Mutating a nanobody against a Sphingomonadaceae (2Fe-2S)-binding protein

The target is a (2Fe-2S)-binding protein from Sphingomonadaceae, or possibly one domain of it. The site combines a helical stretch near the N-terminus, strand segments from both ends of the chain and their adjoining loops. The binder is a 114-residue nanobody (VHH), numbered sequentially along its chain.

Target sequence: MGSADHIAEGQASVHAVGGWQVLLTRHEDAIVAVNDRCTHAAARLSTGRIRRGALMCPLHGARFDLADGHCIGGAYPALRRFPVRESDGVVEVAVPATPPGMDEMPVDH

Starting nanobody: QVQLVETGGGLVQPGGSLRLSCTASGFSISSNSMTWYRQAPGKQRELVAVIASPGIIINYTDSVRGRFTISRDNTKNMVYLQMNSLKPEDTAVYYCNVNGDKSWGQGTQVTVSS

A model of the two together, with the target as the first chain:
């Protein structure tokens, strides 16, 4: 198992960087990086489930398509996505240099 | 006692390269996120790059992505920042940090000037 292989389909990992909570997962062999914050009630998406290419919020069940982050059904805004590249077993993610505001941070429920 | 010492800065022409080193003592870097920050005169300190775990690098701006590479050597307890294709706007004091600790070292000056 190579260094990036620990990022697998159906599994999410979270990396705290500069106040950002970056959720990483793999979808259709590509790395996906999103803000670990549901756009409905700011729940931590990393505590939810990934099923059939959708990230499912644990609080109210909102579903977000991992391909582009949009809310399936359209009820809530799309997830904030971070640019990501994978090369030679290394994953690079770009996050803002400015710390997140309260509206970009998850909350505990 | 925890210490981080930055070295490798200097004066370089635009397009040049530098490799910064950060030597850690008093703790093991292997279980920590390690970060490079920079601060230009009159500007706020900004995050440049984070190495969060083996194989995962988090870069903070597109302006450094593809030009700067953070790496670590856990056996030497060191963190590196390889800086290629340097530009005048990269001129700053560069600091190494662990997990966003509020204590800062002296840093290392990088000056890019023609």
């Amino acid at each position: 198992m190579g260094s990036a292989d620990h990022i697998a389909e159906g599994q999410a990992s979270v990396h705290a960087v500069g106040g950002w909570q970056v959720l990483l997962t793999r979808h259709e062999d590509a790395i996906v990086a999103v803000n670990d914050r549901c756009t409905h009630a700011a729940a931590r998406l990393s505590t939810g489930r990934i099923r059939r290419g959708a990230l499912m919020c644990p609080l109210h069940g909102a579903r977000f398509d991992l391909a582009d982050g949009h809310c399936i059904g359209g009820a809530y805004p799309a997830l904030r996505r971070f640019p990501v590249r994978e090369s030679d077993g290394v994953v690079e993610v770009a996050v803002p240099a400015t710390p997140p505001g309260m509206d970009e941070m998850p909350v505990d429920h | 006692q925890v210490q981080l010492v930055e070295t490798g800065g200097g004066l370089v022409q635009p397009g040049g390269s530098l490799r910064l080193s950060c030597t850690a003592s008093g703790f093991s870097i292997s279980s920590n996120s390690m970060t490079w920050y920079r601060q230009a005169p009159g500007k706020q300190r900004e995050l440049v790059a984070v190495i969060a775990s083996p194989g995962i690098i988090i870069n903070y701006t597109d302006s450094v992505r593809g030009r700067f590479t953070i790496s670590r050597d856990n056996t030497k307890n060191m963190v590196y920042l390889q800086m290629n294709s340097l530009k005048p706007e990269d001129t700053a004091v560069y600091y190494c940090n662990v997990n966003g600790d509020k204590s800062w070292g002296q840093g290392t000056q990088v000056t890019v000037s023609s």

All structures and effects here are computed, with each interface judged from a model and nothing measured. Each variant is built on and compared with the incumbent, the best design so far, and its mutations are kept only if it comes out ahead. Mutations are always in the nanobody.

The first variant is Pro54Tyr, in CDR2. The starting design has no reliably modelled position on the target, so Pro54 has no known partners. Predicted binding is reduced. The variant cannot be placed reliably either, which leaves no contacts to explain the difference.

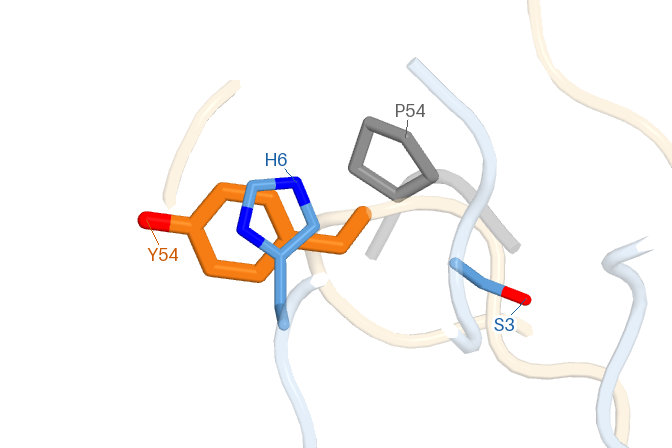
Pro54Tyr near target Ser3 and His6, with the old side chain in gray, the new one in orange and target residues in blue. Dashes in these pictures mark polar contacts in a single prediction; the text follows the consensus of the predictions, so the two can differ.

Val50Pro + Gly55Pro + Ile56Asp changes three CDR2 residues, again with no established contacts. Predicted binding is greatly improved, and this becomes the incumbent. A defined complex appears: Pro50 rests on target Val17 and Gly18, Pro55 meets His6 and Ile7, and Asp56 lies against Val90 while hydrogen bonding to Val91, backbone to backbone. Prolines restrict the backbone and may hold CDR2 in a shape that can pair with the target strand, although this variant cannot divide the credit among the mutations.

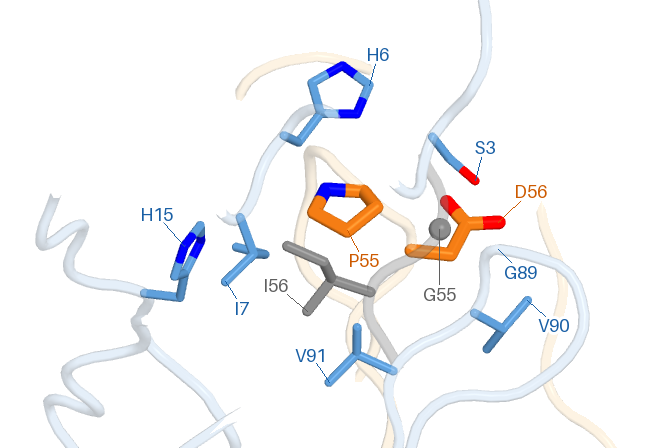
Ile56Asp and Gly55Pro, with target Ser3, His6, Ile7, His15, Gly89, Val90 and Val91.

Ile57Gly removes a side chain that contacts target His15, Leu24 and Val91. The variant is expected to be a much weaker binder, and the model no longer settles on a complex. Glycine probably leaves this largely hydrophobic patch uncovered and loosens the CDR2 backbone too.

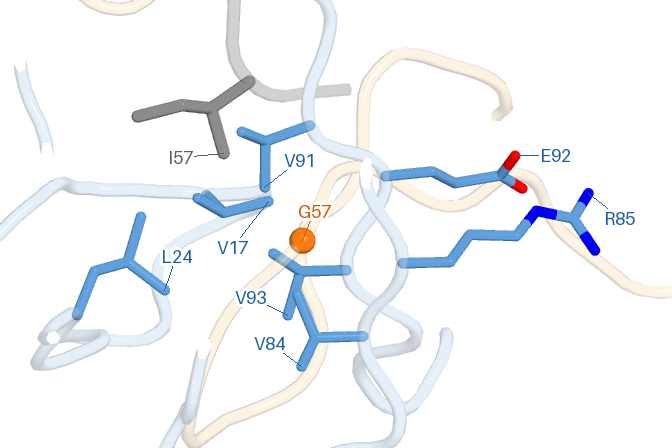
Ile57Gly overlaid on the incumbent's pose, with target residues including Val17, Leu24, Val91 and Val93.

Ile58Val trims a residue that lies against target Val90 and Glu92 and forms backbone hydrogen bonds with Val91 and Val93. This is expected to enhance affinity, so Val58 is carried forward. It keeps the same partners, while nanobody Leu47 loses its contact with target Gly18. Valine retains the beta-branching that suits a strand and may fit a little more easily, but the contacts do not explain the gain.

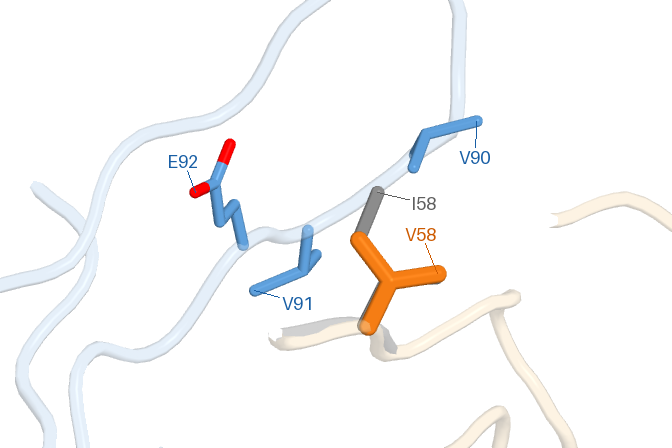
Ile58Val beside target Val90, Val91 and Glu92.

Pro55Ile replaces the ring that sits against target His6 and Ile7. Predicted binding is sharply reduced, and the nanobody's placement becomes uncertain. Isoleucine is also hydrophobic, so the position likely depends on proline's compact shape or its backbone constraint.

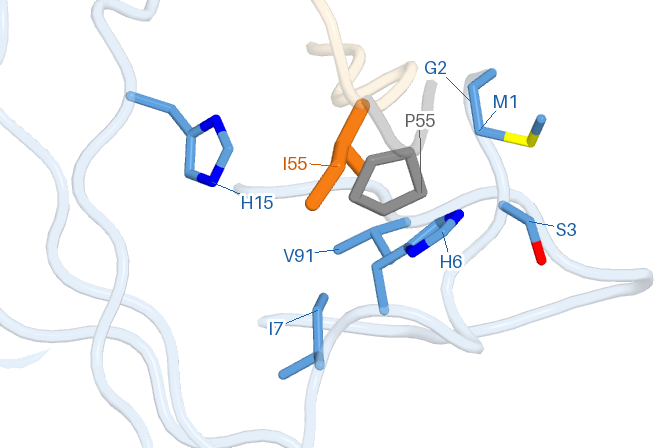
Pro55Ile among target residues including Ser3, His6, Ile7 and His15.

Asp56Asn swaps a carboxylate for an amide at the residue that contacts target Val90 and bonds to the Val91 backbone. It is expected to reduce affinity greatly, and no dependable complex emerges. Asparagine could make the same backbone bond, and Asp56 has no salt bridge to the target, so the contacts offer no explanation. The carboxylate may help stabilize the CDR2 turn.

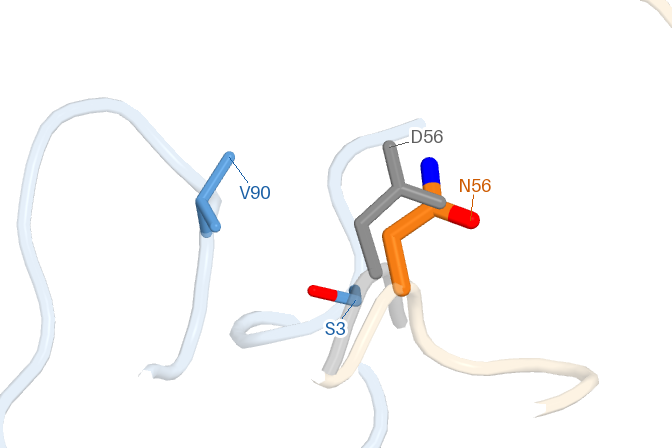
Asp56Asn with target Ser3 and Val90.

Pro55Ser + Asp56Arg + Ile57Val alters the residues that meet target His6 and Ile7, Val90 and Val91, and His15 and Leu24, respectively. The result is expected to be a far weaker binder, with no well-defined docking. It gives up a rigid ring, reverses a charge and shortens a hydrophobic side chain. The earlier single mutations at 55 and 56 make either a plausible cause, and Val57 cannot be judged separately.

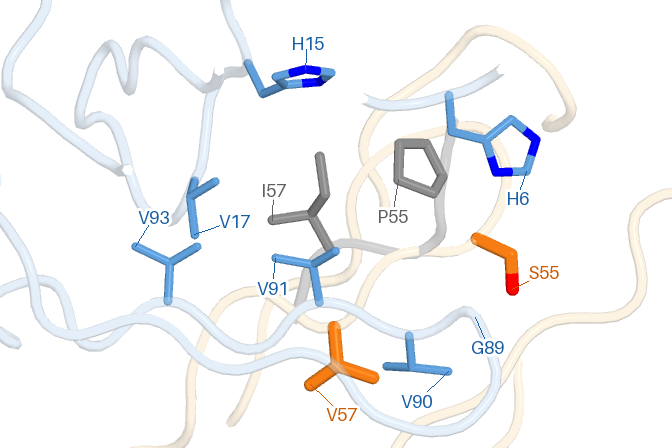
Pro55Ser and Ile57Val overlaid on the incumbent's pose, with target residues including His6, His15, Val90 and Val91.

Pro54Tyr comes up again, now in an incumbent where Pro54 just grazes target His15. Predicted binding is greatly reduced, and the complex is no longer reliably modelled. With so little direct contact to lose, the likelier causes are a changed turn or a tyrosine ring too large for the space.

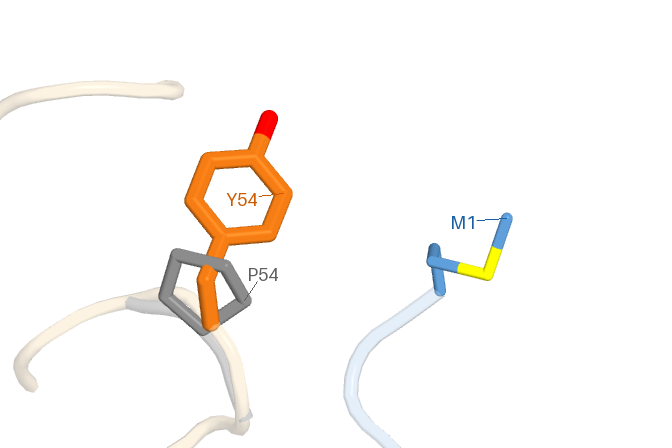
Pro54Tyr with target Met1.

Ser33Phe + Val58Thr + Asn59Arg reaches into CDR1 as well. Ser33 hydrogen bonds to the backbone of target Ala16, Val58 pairs with the Val90 to Val93 strand, and Asn59 lies along Val93, Ala94 and Val95, bonding to the Val95 backbone. Expected affinity falls steeply, and the model finds no convincing arrangement. Replacing two small hydrogen-bonding residues with large ones may crowd the interface, but no single mutation can be blamed.

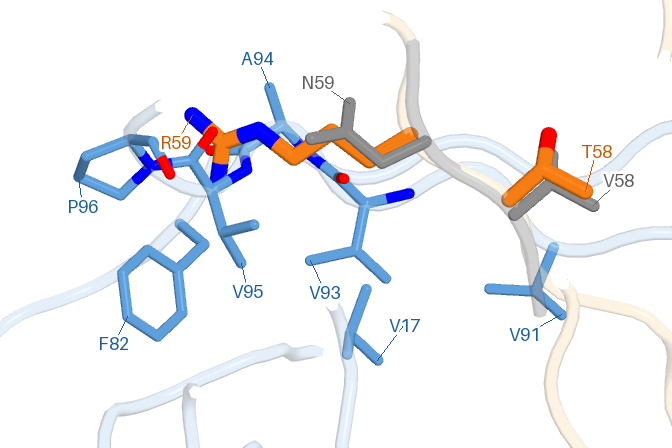
Asn59Arg and Val58Thr overlaid on the incumbent's pose, with target residues including Val17, Val91, Val93, Ala94 and Val95.

Ser33Lys changes only the serine that bonds to target Ala16. Predicted binding is reduced. The complex persists, but Lys33 finds no consistent partner. Nanobody Asn59 also shifts, trading its side-on contact with target Val93 for one with Val17 and moving its hydrogen bond from the Val95 backbone to that of Val93. Losing the serine's short link seems to disturb the fit some distance away.

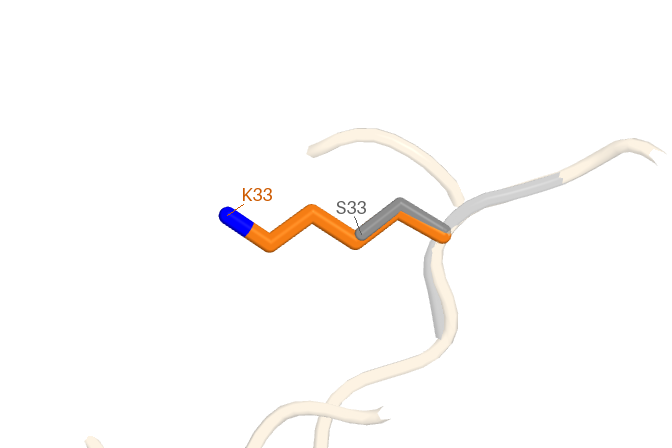
Ser33Lys with the incumbent overlaid on the variant's pose, and no target residue near enough to draw.

Ser33Ile puts a branched hydrocarbon in place of the same Ala16-bonding hydroxyl. This variant is expected to be a much weaker binder and cannot be positioned with confidence. Both isoleucine and lysine give up the serine's bond, but flexible lysine can presumably swing aside, whereas isoleucine carries its bulk close to the backbone.

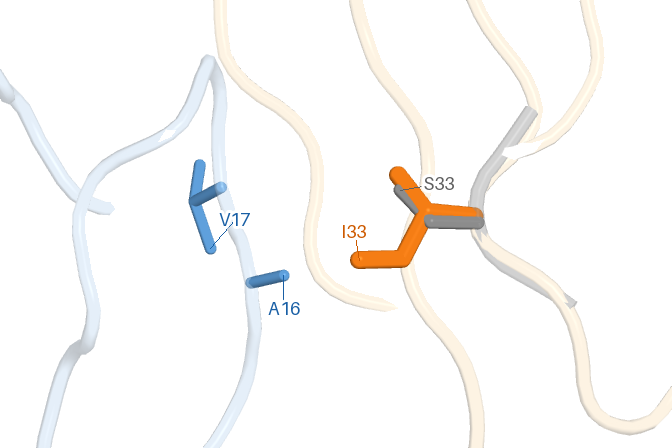
Ser33Ile overlaid on the incumbent's pose, with target Ala16 and Val17.

Ser33Asp + Val58Thr + Asn59Tyr revisits the residues that engage target Ala16, the Val90 to Val93 strand, and Val93 to Val95. Predicted binding is greatly reduced, with no trustworthy complex. Aspartate normally cannot donate a hydrogen bond as serine does, and tyrosine is much larger than asparagine, though their effects cannot be separated from each other or from that of Thr58.

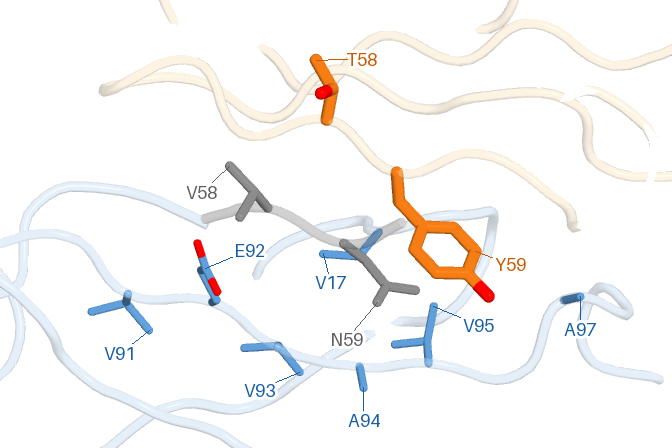
Asn59Tyr and Val58Thr with target residues including Val17, Glu92, Val93, Ala94 and Val95.

In Ala52Tyr + Ser53Ala + Ile57Val, the first two residues only brush target Ala16 and His15, respectively, while Ile57 contacts His15 and Leu24. The combination is expected to reduce affinity severely, and the docking becomes unreliable. Tyrosine may not fit at 52, the Ser53 hydroxyl may support the turn, or valine may underfill the patch at 57.

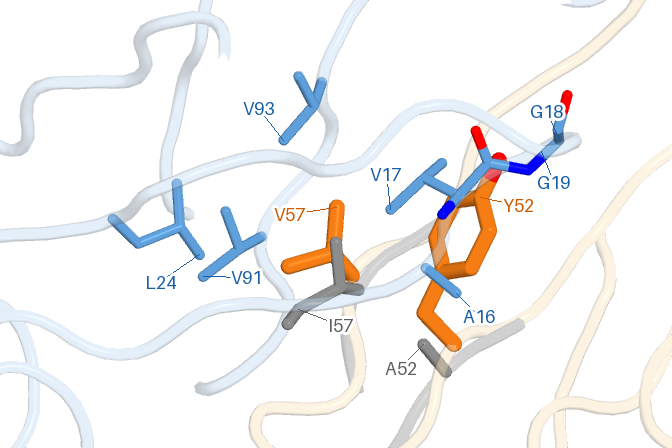
Ile57Val and Ala52Tyr overlaid on the incumbent's pose, with target residues including Ala16, Val17, Gly18 and Leu24.

Asn99Asp changes a CDR3 residue that has no regular contact with the target. Predicted binding is improved, and the variant takes over as incumbent. Asp99 makes only a glancing contact with target Ala16, too little to account for the gain. An indirect effect on the neighboring nanobody loops is possible.

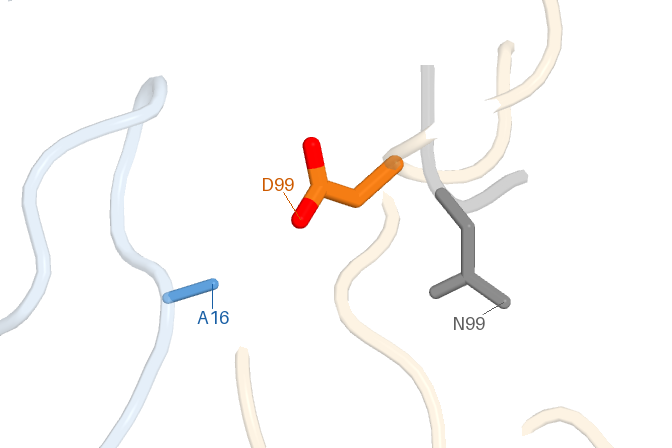
Asn99Asp near target Ala16.

Val58Asn puts a polar side chain where valine contacts target Val90 and Glu92, with backbone bonds to Val91 and Val93. A far weaker binder is expected, and the model loses its defined complex. Asparagine is neither hydrophobic nor beta-branched and favors strands less, so it probably undermines the backbone pairing as well as the packing.

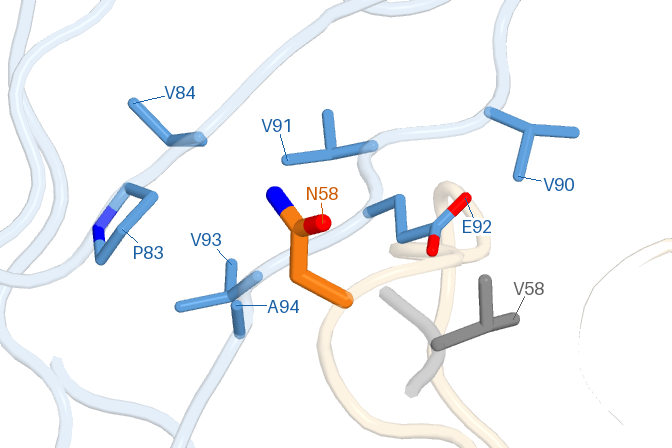
Val58Asn overlaid on the incumbent's pose, with target residues including Val90, Val91, Glu92 and Val93.

Pro50Val restores the starting residue where proline rests on target Val17 and Gly18. Predicted binding is greatly reduced. The complex is still modelled, but Val50 only skims those residues. This reversion isolates one member of the earlier triple mutation and shows that Pro50 matters in the incumbent, probably because its ring fits closely against the exposed backbone around Gly18.

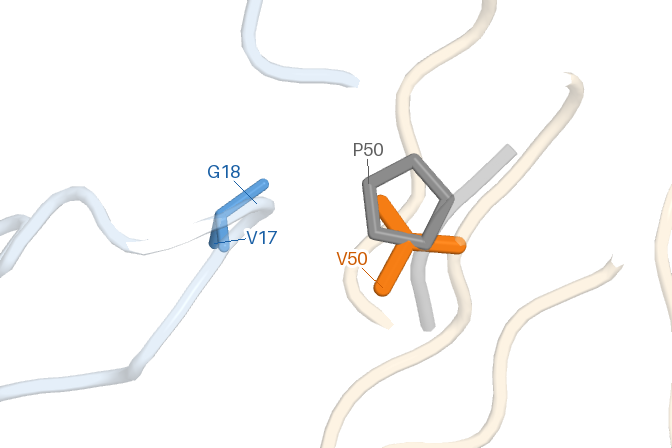
Pro50Val facing target Val17 and Gly18.

Pro54Ser replaces a proline that, in the present incumbent, lies against target His6. The mutation is expected to reduce affinity. Ser54 makes only faint contact with His6 and His15, and nanobody Pro55 loses His6 too, although Ser53 gains a backbone hydrogen bond to target His15. The turn seems to rearrange without its proline, and a small replacement is evidently less disruptive than tyrosine in the docked design.

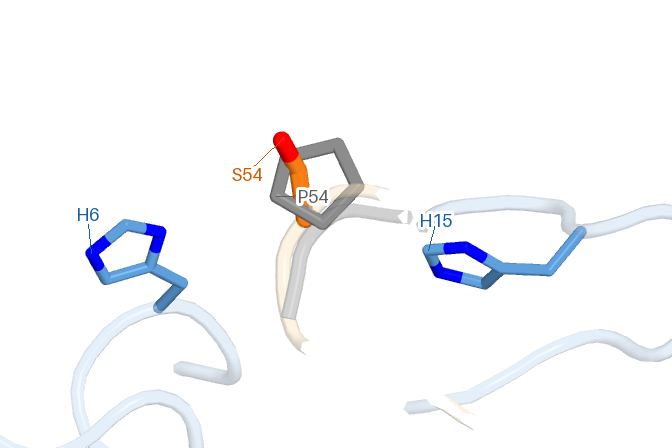
Pro54Ser with target His6 and His15.

Val58Thr, now on its own, swaps a methyl for a hydroxyl on the side chain that meets target Val90 and Glu92. Predicted binding is reduced. Thr58 keeps the backbone bonds to Val91 and Val93 but loses the packing against Val90 and Glu92. Taken with isoleucine, valine and asparagine, this suggests that beta-branching preserves the strand pairing and a nonpolar surface adds the packing. The loss is smaller than in either triple containing Thr58, so mutations at 33 or 59 likely contributed there.

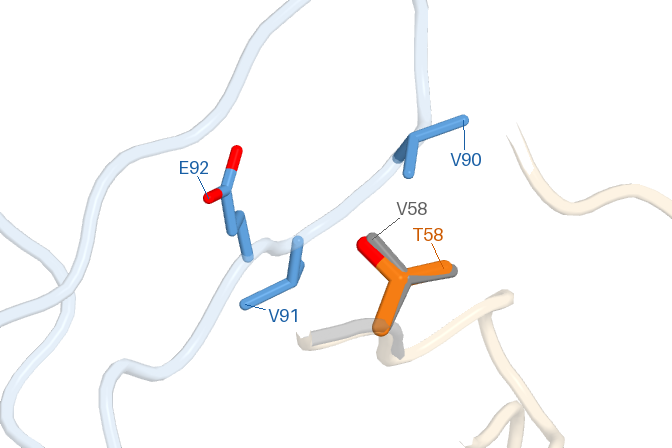
Val58Thr beside target Val90, Val91 and Glu92.

Ser53Asp adds a charge at a residue in only light contact with target His15. The variant is expected to be a much weaker binder and has no reliable placement. That light contact does not explain so large a loss, but a carboxylate close to nanobody Asp56 might distort the turn.

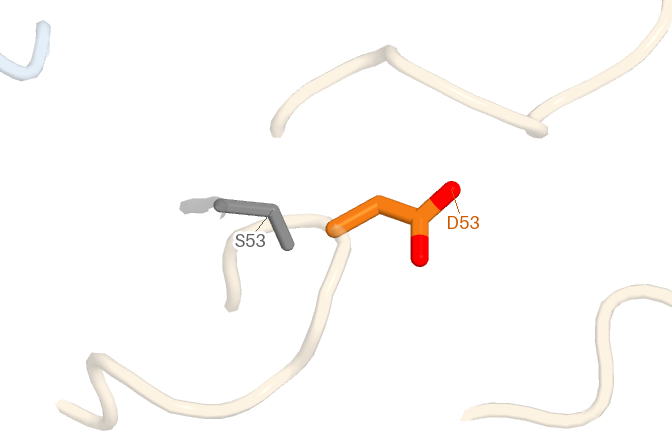
Ser53Asp, with no target residue close enough to be shown.

The best design overall carries Val50Pro + Gly55Pro + Ile56Asp + Ile58Val + Asn99Asp. Its predicted binding is greatly improved over the start, though the modelled interface is only moderately confident.

Final nanobody: QVQLVETGGGLVQPGGSLRLSCTASGFSISSNSMTWYRQAPGKQRELVAPIASPPDIVNYTDSVRGRFTISRDNTKNMVYLQMNSLKPEDTAVYYCNVDGDKSWGQGTQVTVSS

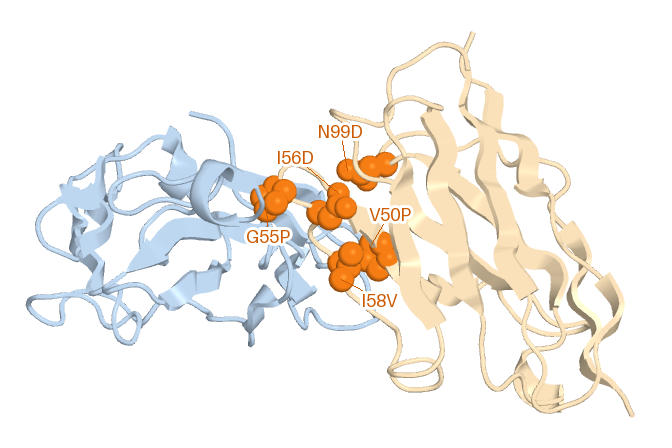
The whole final complex, with the target in pale blue, the nanobody in pale orange and side chains that differ from the start as orange spheres.

The predictions favor a binder whose CDR2 pairs with the target's Val90 to Val93 strand through the backbones of positions 56 and 58. They prefer aspartate at 56, isoleucine at 57 to cover target His15, Leu24 and Val91, and a hydrophobic, beta-branched residue at 58, with valine the best tried. Asn59 continues the interface to target Val95, while framework Tyr60 contacts target Glu92 and Arg65 forms a salt bridge with it. None of those three is tested alone.

Around that strand, the predictions favor proline at 50 against target Val17 and Gly18, prolines at 54 and 55 against the region around His6, and a small serine at 33 to bond to the Ala16 backbone. Aspartate is preferred to asparagine at 99, for unclear reasons. They argue against larger residues at 33, replacing any of these prolines, aspartate at 53, glycine at 57, polar side chains at 58, and even the conservative swap to asparagine at 56.